Q: Which residue stands out at this site on the Thioalkalivibrio aspartate/homoserine dehydrogenase NAD-binding domain-containing protein?

A: An arginine on a target helix, a positive charge beside a largely hydrophobic surface. Every structure and binding effect here is a computed prediction, not a measurement.

Q: The target is: MAIQIAIVGLGRVGGRFLELLLDSDTPGMEISAVSEQGDTDGRKLAQARGIPVESVEEILARGDQVDVVYDLTGQAEVRQRLREGMQRGGNCHTVVAPEVMAHLTWSLLTHEAPPDVHANMGY

The starting 88-residue minibinder is: SNEEKEIQKQRDEALMLGFRMMRDMHDLEQAIAALGKPPSEYQKFIDEAAEAVKEVRKAKKKGDLKKMKDLLQKQIDILEKELEKLSQ

Folding the sequences together gives this model.
Amino acid sequence: MAIQIAIVGLGRVGGRFLELLLDSDTPGMEISAVSEQGDTDGRKLAQARGIPVESVEEILARGDQVDVVYDLTGQAEVRQRLREGMQRGGNCHTVVAPEVMAHLTWSLLTHEAPPDVHANMGY
Amino acid sequence: SNEEKEIQKQRDEALMLGFRMMRDMHDLEQAIAALGKPPSEYQKFIDEAAEAVKEVRKAKKKGDLKKMKDLLQKQIDILEKELEKLSQ
């Protein structure tokens, strides 16, 4: 079945990643939910396409129904909330992917250069 | 066609290898942390992954699906070897 993903952070990086996934024929991947607190273009796109816009806590509540969470916020606090929430929920299944793995996914799906990265994130 | 079907199979396999690599990276971070080792030991694998991603992008641009899979498998082998060592 398709890999269920969530995207946390729909700023410059996450918004462009969402656009890529929605523009690509990706039968092996489905977007279960996204999280963005700001009124970004990425949030508007998710809403327009009927993708659930949820809090981090709502995404965590989905448990092992989500295979991969891409944390594209560049914020250590968000990464810690995700990891702690997985532990509290006993979720040993869901992968919290760092930004370099979103770049990997991007590279597997398109020839375009990946979007701008957050400073000091490595790739 | 049989050719189109084979290309799609190769793309699906590359995507699945990508997700396996993601899981291995996640598991490695958890294993290093659980052993009380410094974050710098995980950072070197992040740096290696970033270099591999650059090479995957080059292979993707050339349409070389076999090279993409070989690059991903090499990273998976490195990560799983390290995970095995940490379990000892």

How do they meet?

A: That arginine, Arg83, forms a salt bridge with Glu29 on binder helix 1, which also lies against the target's strands. Binder helices 2 and 3 meet the target helix around Leu104 and Leu108.

Q: So if I give the binder isoleucine in place of Phe19 and glutamate in place of Met22, does predicted binding go down?

A: No, it holds about steady. Both sit on helix 1. Phe19 touches target Ile3, Met29 and Val68, while the smaller isoleucine reaches only Ile3. Glu22 keeps methionine's contacts with target Tyr70 and Met101 and adds hydrogen bonds to Tyr70 and Thr105, so gain and loss may cancel. The starting design remains the current lead, the base for each new mutant.

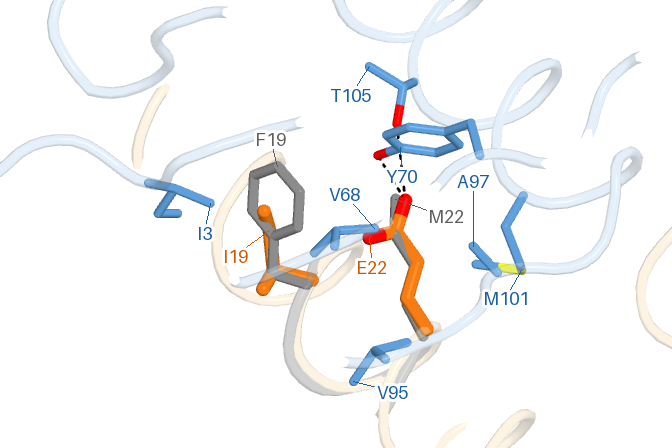
Isoleucine for Phe19 and glutamate for Met22 near target Ile3, Tyr70 and Thr105, with old side chains gray, new ones orange and target residues blue. Throughout, dashed lines are the polar contacts of just the one model drawn; the text counts only contacts that most of the models share.

Q: Up, down, or flat: binding with asparagine in place of Arg23, tryptophan in place of Val53 and tyrosine in place of Leu72?

A: Far down, in the prediction, with no reliable placement on the target. In the current lead, Arg23 on helix 1 hydrogen-bonds to the backbone of target His93, while Val53 on helix 2 and Leu72 on helix 3 meet target Leu104. Asparagine may be too short, or the rings too bulky.

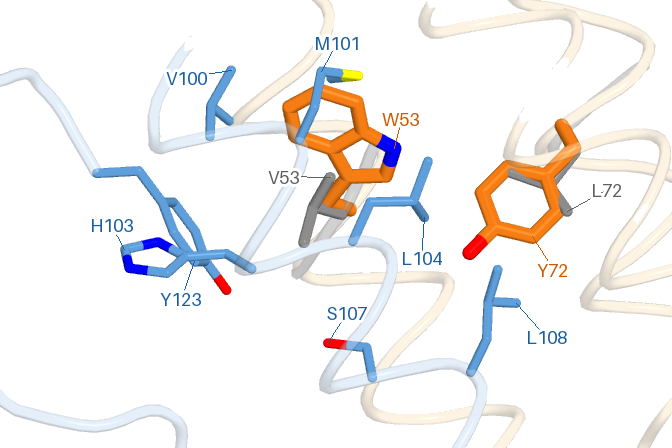
Tryptophan for Val53 and tyrosine for Leu72 near target His103 and Leu104, overlaid on the earlier pose.

Q: With glutamate in place of Met22, lysine in place of Arg23 and tyrosine in place of Val53, would the complex be more or less stable?

A: Less stable, as modelled. Glu22 again bonds to target Tyr70 and Thr105, and Tyr53 adds contact with target Pro114. Lys23 still touches target Val95 but loses the His93 backbone bond, which may need arginine's longer reach.

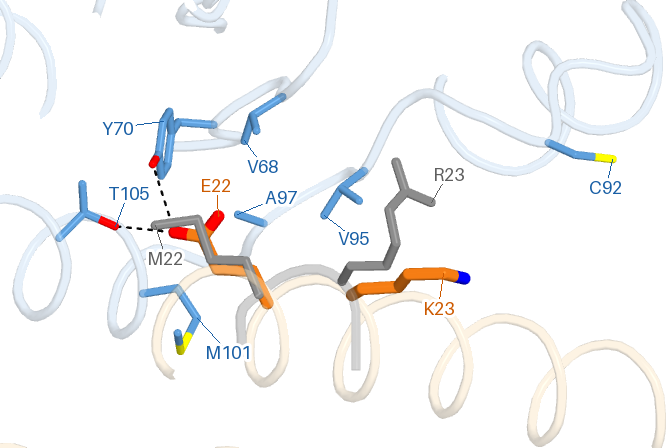
Glutamate for Met22 and lysine for Arg23 near target Tyr70, Val95 and Thr105.

Q: If I introduce glutamine in place of Leu15 and arginine in place of Lys60, does binding go down?

A: No, it is predicted to go up. Gln15 on helix 1 touches target Met29, as leucine does. On helix 2, Arg60 bonds to the backbone of target Leu109 where lysine bonds to that of Leu108, and binder Arg57 gains contact with target Ser107 and Ala113. Arginine plausibly suits the free carbonyls at this helix end, though neither mutation is tested alone. This mutant becomes the current lead.

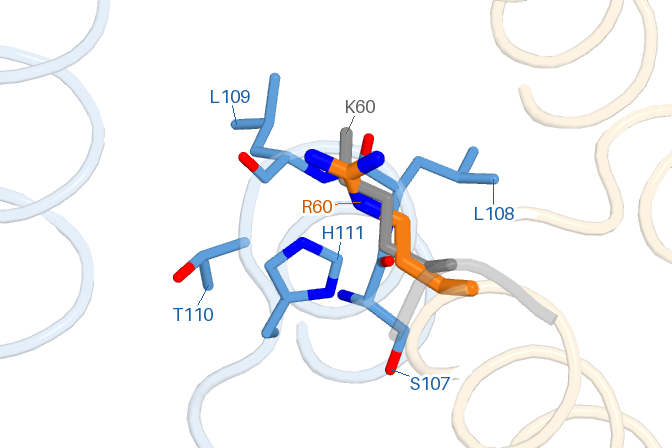
Arginine for Lys60 beside target Leu108, Leu109 and His111.

Q: Up, down, or flat after aspartate in place of Gln30 and phenylalanine in place of Tyr42?

A: Up, by prediction. On helix 1, Asp30 trades glutamine's hydrogen bond to target Gln87 for a salt bridge with target Arg83. On helix 2, Tyr42 only grazes target Pro98, and Phe42 has no consistent partner. The added charge pairing is the likelier cause, and both mutations join the current lead.

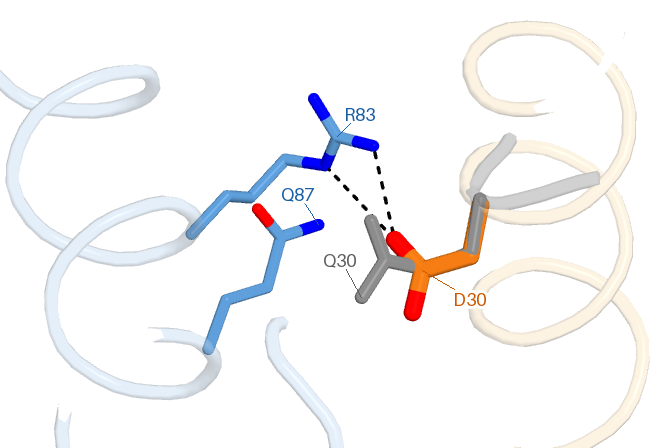
Aspartate for Gln30 near target Arg83 and Gln87.

Q: Would phenylalanine in place of Met21, glutamate in place of Met22 and alanine in place of Val56 make the complex more or less stable?

A: Less stable, the prediction says. Phe21 on helix 1 adds target Leu104 to methionine's Met101 contact, and Glu22 makes its usual hydrogen bonds. But Ala56 gives up valine's light touch on target Leu104, Ser107 and Leu108, and binder Arg60 loses its bond to target Leu109. Helix 2 may sit less snugly.

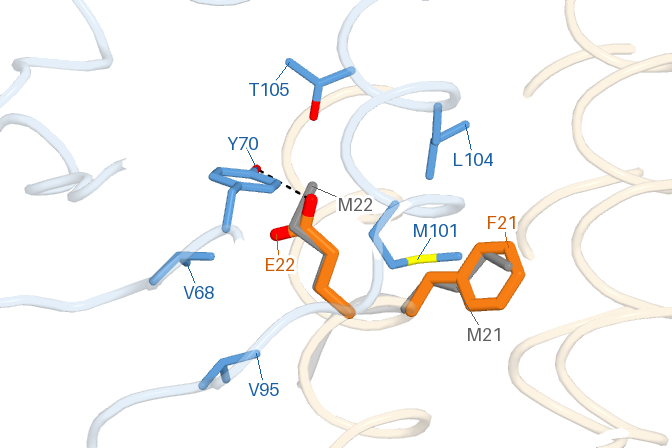
Phenylalanine for Met21 and glutamate for Met22 near target Tyr70, Met101 and Leu104.

Q: So if I put phenylalanine in place of Arg57 and asparagine in place of Gly63, does binding go down?

A: Yes, computed binding drops. Arg57 on helix 2 lies against target Ser107 and Pro114, and phenylalanine keeps only Ser107. Asn63, in a loop, gains a hydrogen bond to target His111, apparently too little to offset that and the loss of binder Arg60's bond to target Leu109.

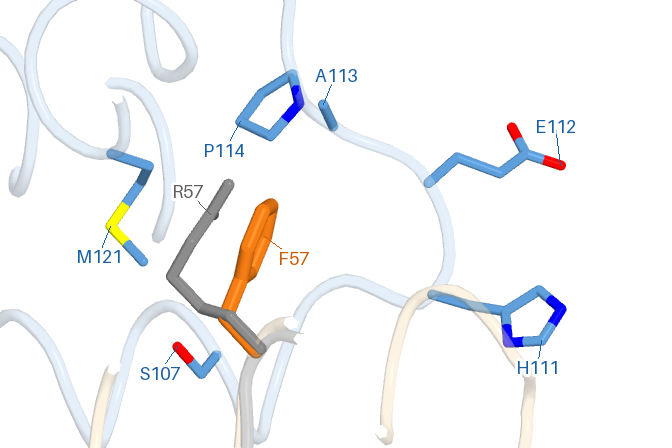
Phenylalanine for Arg57 near target Ser107 and Pro114.

Q: Up, down, or flat with phenylalanine in place of Val53, alanine in place of Arg57 and phenylalanine in place of Arg60?

A: Down, as predicted. Phe53 leaves target His103 for Val100 and Met101, and Ala57 exchanges target Ser107 and Pro114 for Glu112. Phe60 rests against target Leu108 and His111, but its ring cannot donate arginine's hydrogen bonds, which may outweigh the new hydrophobic contacts.

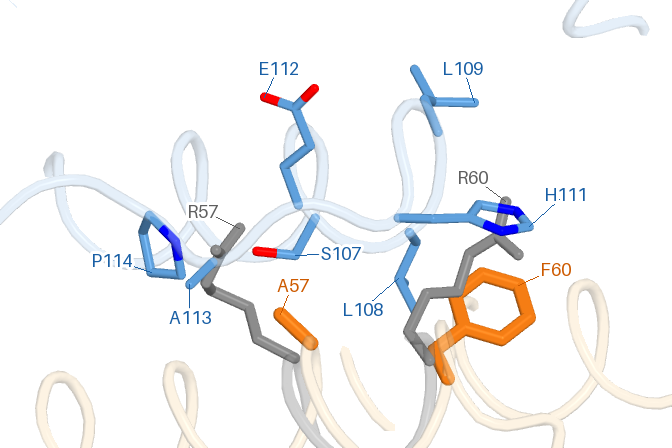
Alanine for Arg57 and phenylalanine for Arg60 near target Leu108, His111 and Glu112.

Q: If tryptophan went in place of Phe19 and lysine in place of Glu29, would the complex be more or less stable?

A: Much less stable in the model, which finds no dependable pose. In the current lead, Glu29 pairs with target Arg79 and Arg83, so lysine would probably be repelled. Tryptophan may also overfill the space by target Ile3, Met29 and Val68.

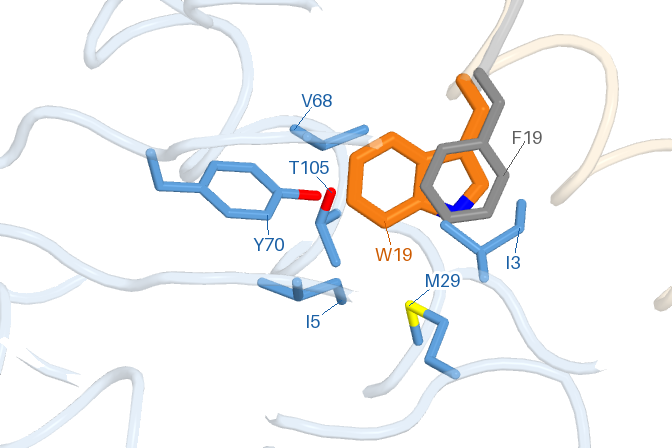
Tryptophan for Phe19 near target Ile3, Met29 and Val68, overlaid on the earlier pose.

Q: With lysine in place of Arg23, isoleucine in place of Glu29 and lysine in place of Arg57, does binding go down?

A: Yes, predicted binding drops steeply, and the binder's position becomes uncertain. The lysines preserve charge but not arginine's shape, while isoleucine cannot pair with target Arg79 or Arg83. Any of these could contribute.

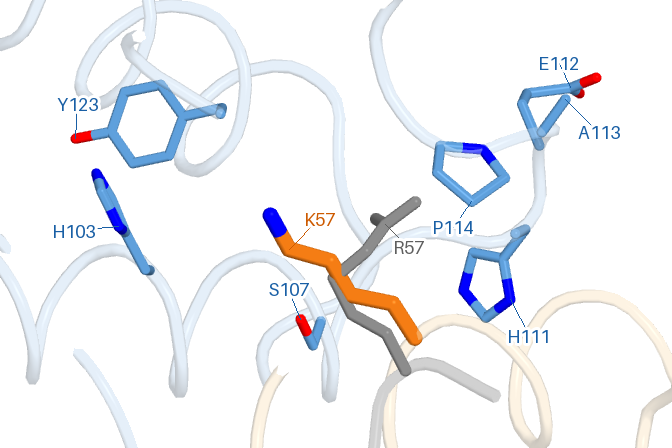
Lysine for Arg57 near target Ser107 and Pro114.

Q: Up, down, or flat: glutamate in place of Arg60 and phenylalanine in place of Lys61?

A: Sharply down, as computed. Glu60 bonds to target His111 but, being an acceptor, cannot replace arginine at the backbone carbonyls of target Leu108 and Leu109, a likely cost. Next door, Lys61 only brushes target His111, and Phe61 finds no lasting contact. Binder Met68 on helix 3 also loses target Leu108.

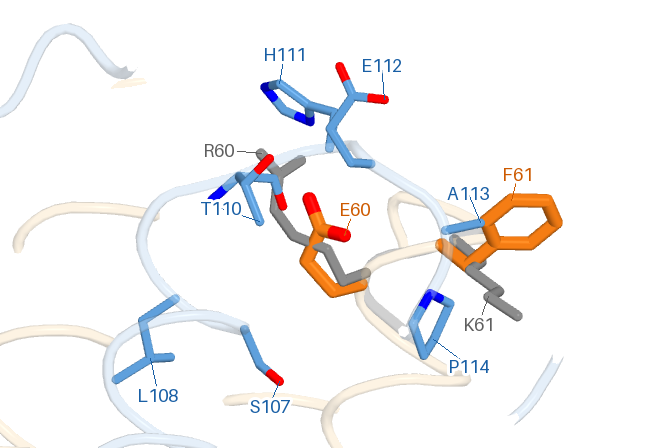
Glutamate for Arg60 and phenylalanine for Lys61 near target Leu108 and His111.

Q: Is the complex more or less stable with lysine in place of Glu29 and methionine in place of Arg57?

A: Far less stable, by prediction, with no trustworthy pose. Methionine removes the charge beside target Ser107 and Pro114, and lysine again brings a positive charge toward target Arg79 and Arg83. That reversal is the stronger suspect.

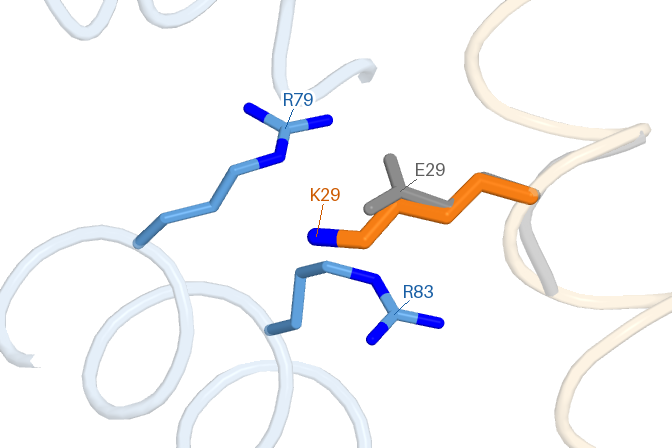
Lysine for Glu29 near target Arg79 and Arg83, overlaid on the earlier pose.

Q: So if I introduce leucine in place of Glu29 and phenylalanine in place of Ala33, does binding go down?

A: Yes, modelled binding falls a long way, and no clear pose emerges. Leucine cannot make salt bridges, and a ring one helical turn along, where Ala33 just skims target Arg83, may crowd that arginine. Charge reversal evidently isn't required for such a fall.

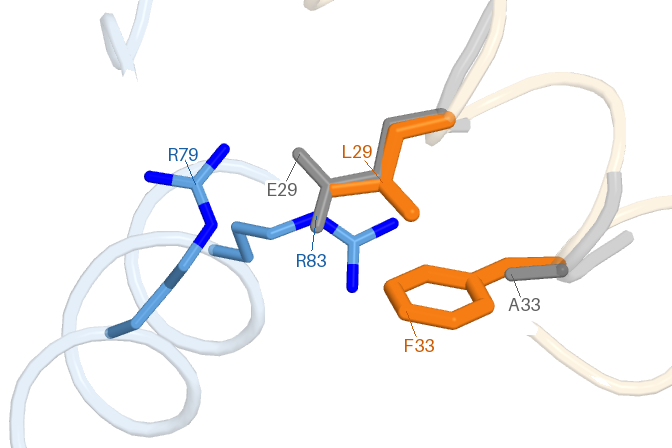
Leucine for Glu29 and phenylalanine for Ala33 near target Arg79 and Arg83, overlaid on the earlier pose.

Q: Up, down, or flat after glutamine in place of Arg60 and phenylalanine in place of Leu72?

A: Down heavily, the model predicts. Gln60 bonds to the backbone of target Ser107 and Thr110 instead of Leu108, Leu109 and His111. Phe72 keeps leucine's partners, target Leu104 and Leu108, but binder Met68 loses Leu108. A neutral donor may hold this helix end less well, or the ring may displace its neighbor.

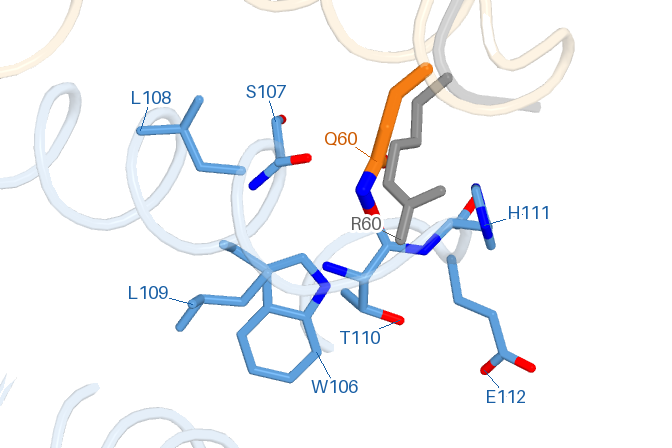
Glutamine for Arg60 near target Ser107 and Thr110.

Q: Would glutamine in place of Arg23 and tyrosine in place of Arg57 leave the complex more or less stable?

A: Much less stable, as modelled. Gln23 keeps target Val95 but, like lysine, misses the His93 backbone. Tyr57 moves off target Ser107 to lie on Ala113 and Pro114, and binder Arg60 exchanges its bond to target Leu109 for one to His111. Both helices may lose some grip.

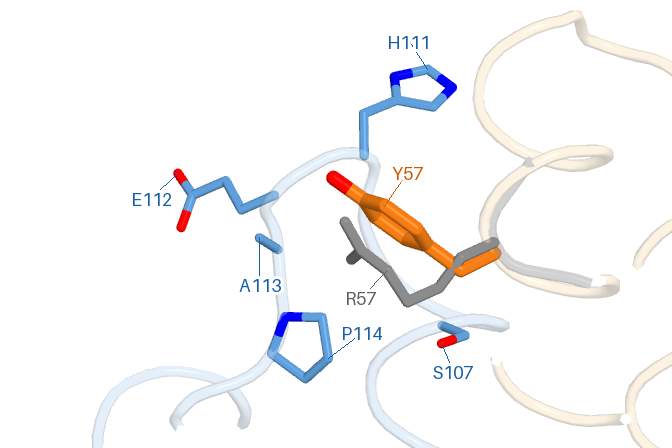
Tyrosine for Arg57 near target Ala113 and Pro114.

Q: If I put methionine in place of Glu29 and isoleucine in place of Val53, does binding go down?

A: Yes, the predicted drop is large. The binder's new methionine touches target Pro98 rather than Arg79 and Arg83. Ile53 keeps target His103 and Leu104 and adds Val100, a modest change, so the missing salt bridges are the likelier explanation.

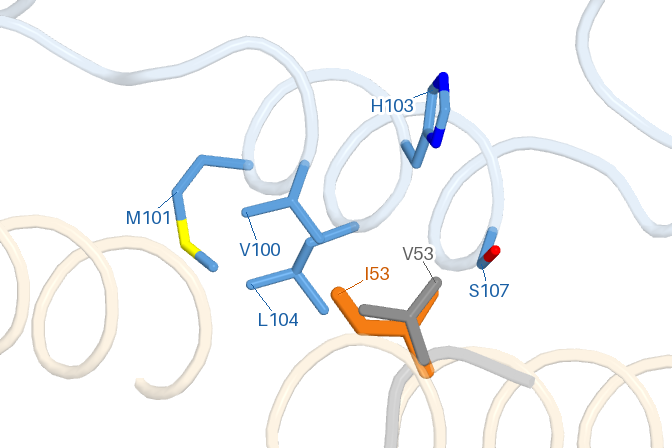
Isoleucine for Val53 near target Val100, His103 and Leu104.

Q: Up, down, or flat with lysine in place of Gln8, alanine in place of Ile46 and valine in place of Ala50?

A: Up, in the prediction. On helix 2, Ala50 scarcely reaches target Val100, whereas valine nestles against Val100 and Met121. Ala46 gives up isoleucine's contacts with target Pro98 and Val100 and meets Tyr123, as binder Met25 now does. Lys8 on helix 1 merely grazes target Pro27, where glutamine has no regular partner. Shifting bulk along helix 2 may improve the fit, even though Arg60's bond to target Leu109 disappears. All three mutations enter the current lead.

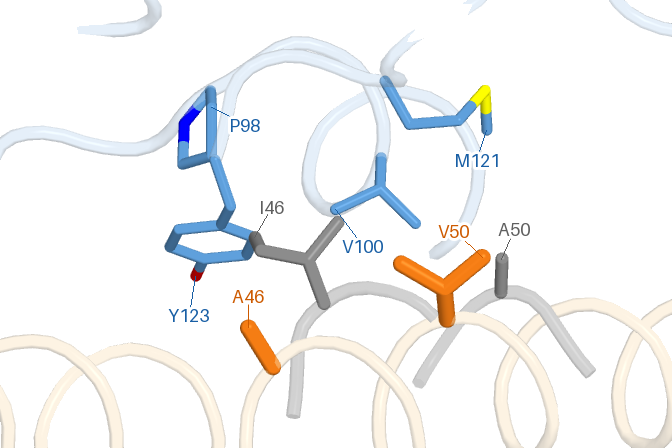
Alanine for Ile46 and valine for Ala50 near target Val100, Met121 and Tyr123.

Q: With tryptophan in place of His26 and serine in place of Leu72, would the complex be more or less stable?

A: Far less stable, as computed, with no convincing pose. His26 on helix 1 lies against target Val95 and bonds to Arg83 and the Val96 backbone, an arrangement tryptophan probably cannot copy. Serine would also remove leucine's hydrophobic cover from target Leu104.

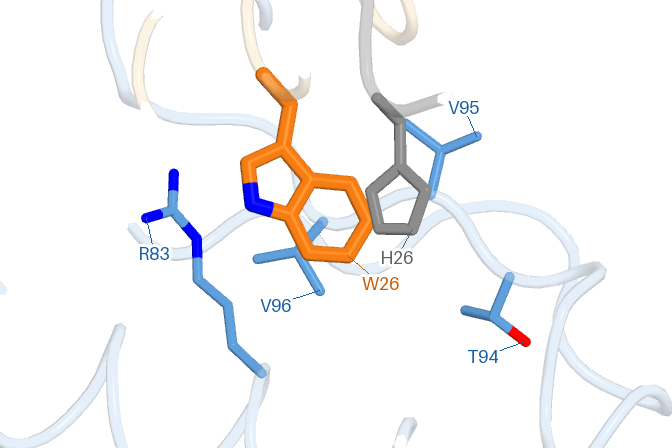
Tryptophan for His26 near target Arg83, Val95 and Val96.

Q: Which design is best overall?

A: The current lead, carrying Lys8, Gln15, Asp30, Phe42, Ala46, Val50 and Arg60. It is predicted to bind far better than the start, with a confidently modelled interface.

Its sequence is: SNEEKEIKKQRDEAQMLGFRMMRDMHDLEDAIAALGKPPSEFQKFADEAVEAVKEVRKARKKGDLKKMKDLLQKQIDILEKELEKLSQ

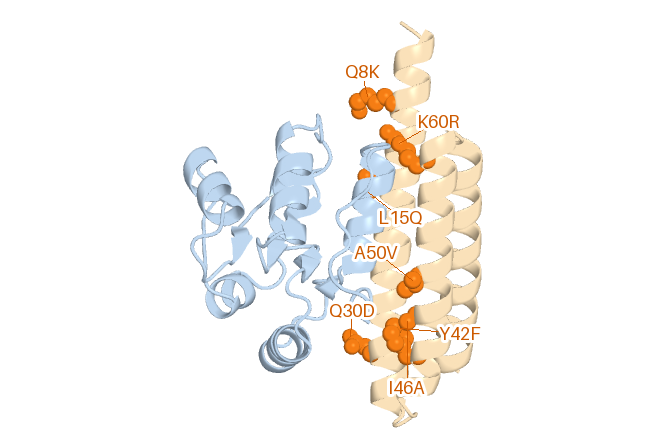
The final complex, with the target pale blue, the binder pale orange and side chains that differ from the start as orange spheres.

Q: What does this target want from a binder?

A: On helix 1, the predictions favor acids: Glu29 facing target Arg79 and Arg83, with Asp30 also pairing with Arg83. They favor Arg23 and His26 for hydrogen bonds to the backbone of target His93 and Val96. Phe19 and Met22 supply hydrophobic contact, although isoleucine and glutamate there are tolerated as a pair.

On helix 2, they favor compact side chains, Ala46, Val50, Val53 and Val56, against target Tyr123, Val100 and Leu104, followed by Arg57 and Arg60 at the target's helix end and the loop beyond. On helix 3, Met68 and Leu72 cover target Leu108 and Leu104.

The predictions disfavor losing the acid at binder position 29, replacing the arginines at 23, 57 or 60, enlarging Val53, swapping Leu72 for a ring or serine, and putting tryptophan at 19 or 26. Because every mutant combines mutations, each of these preferences remains an inference.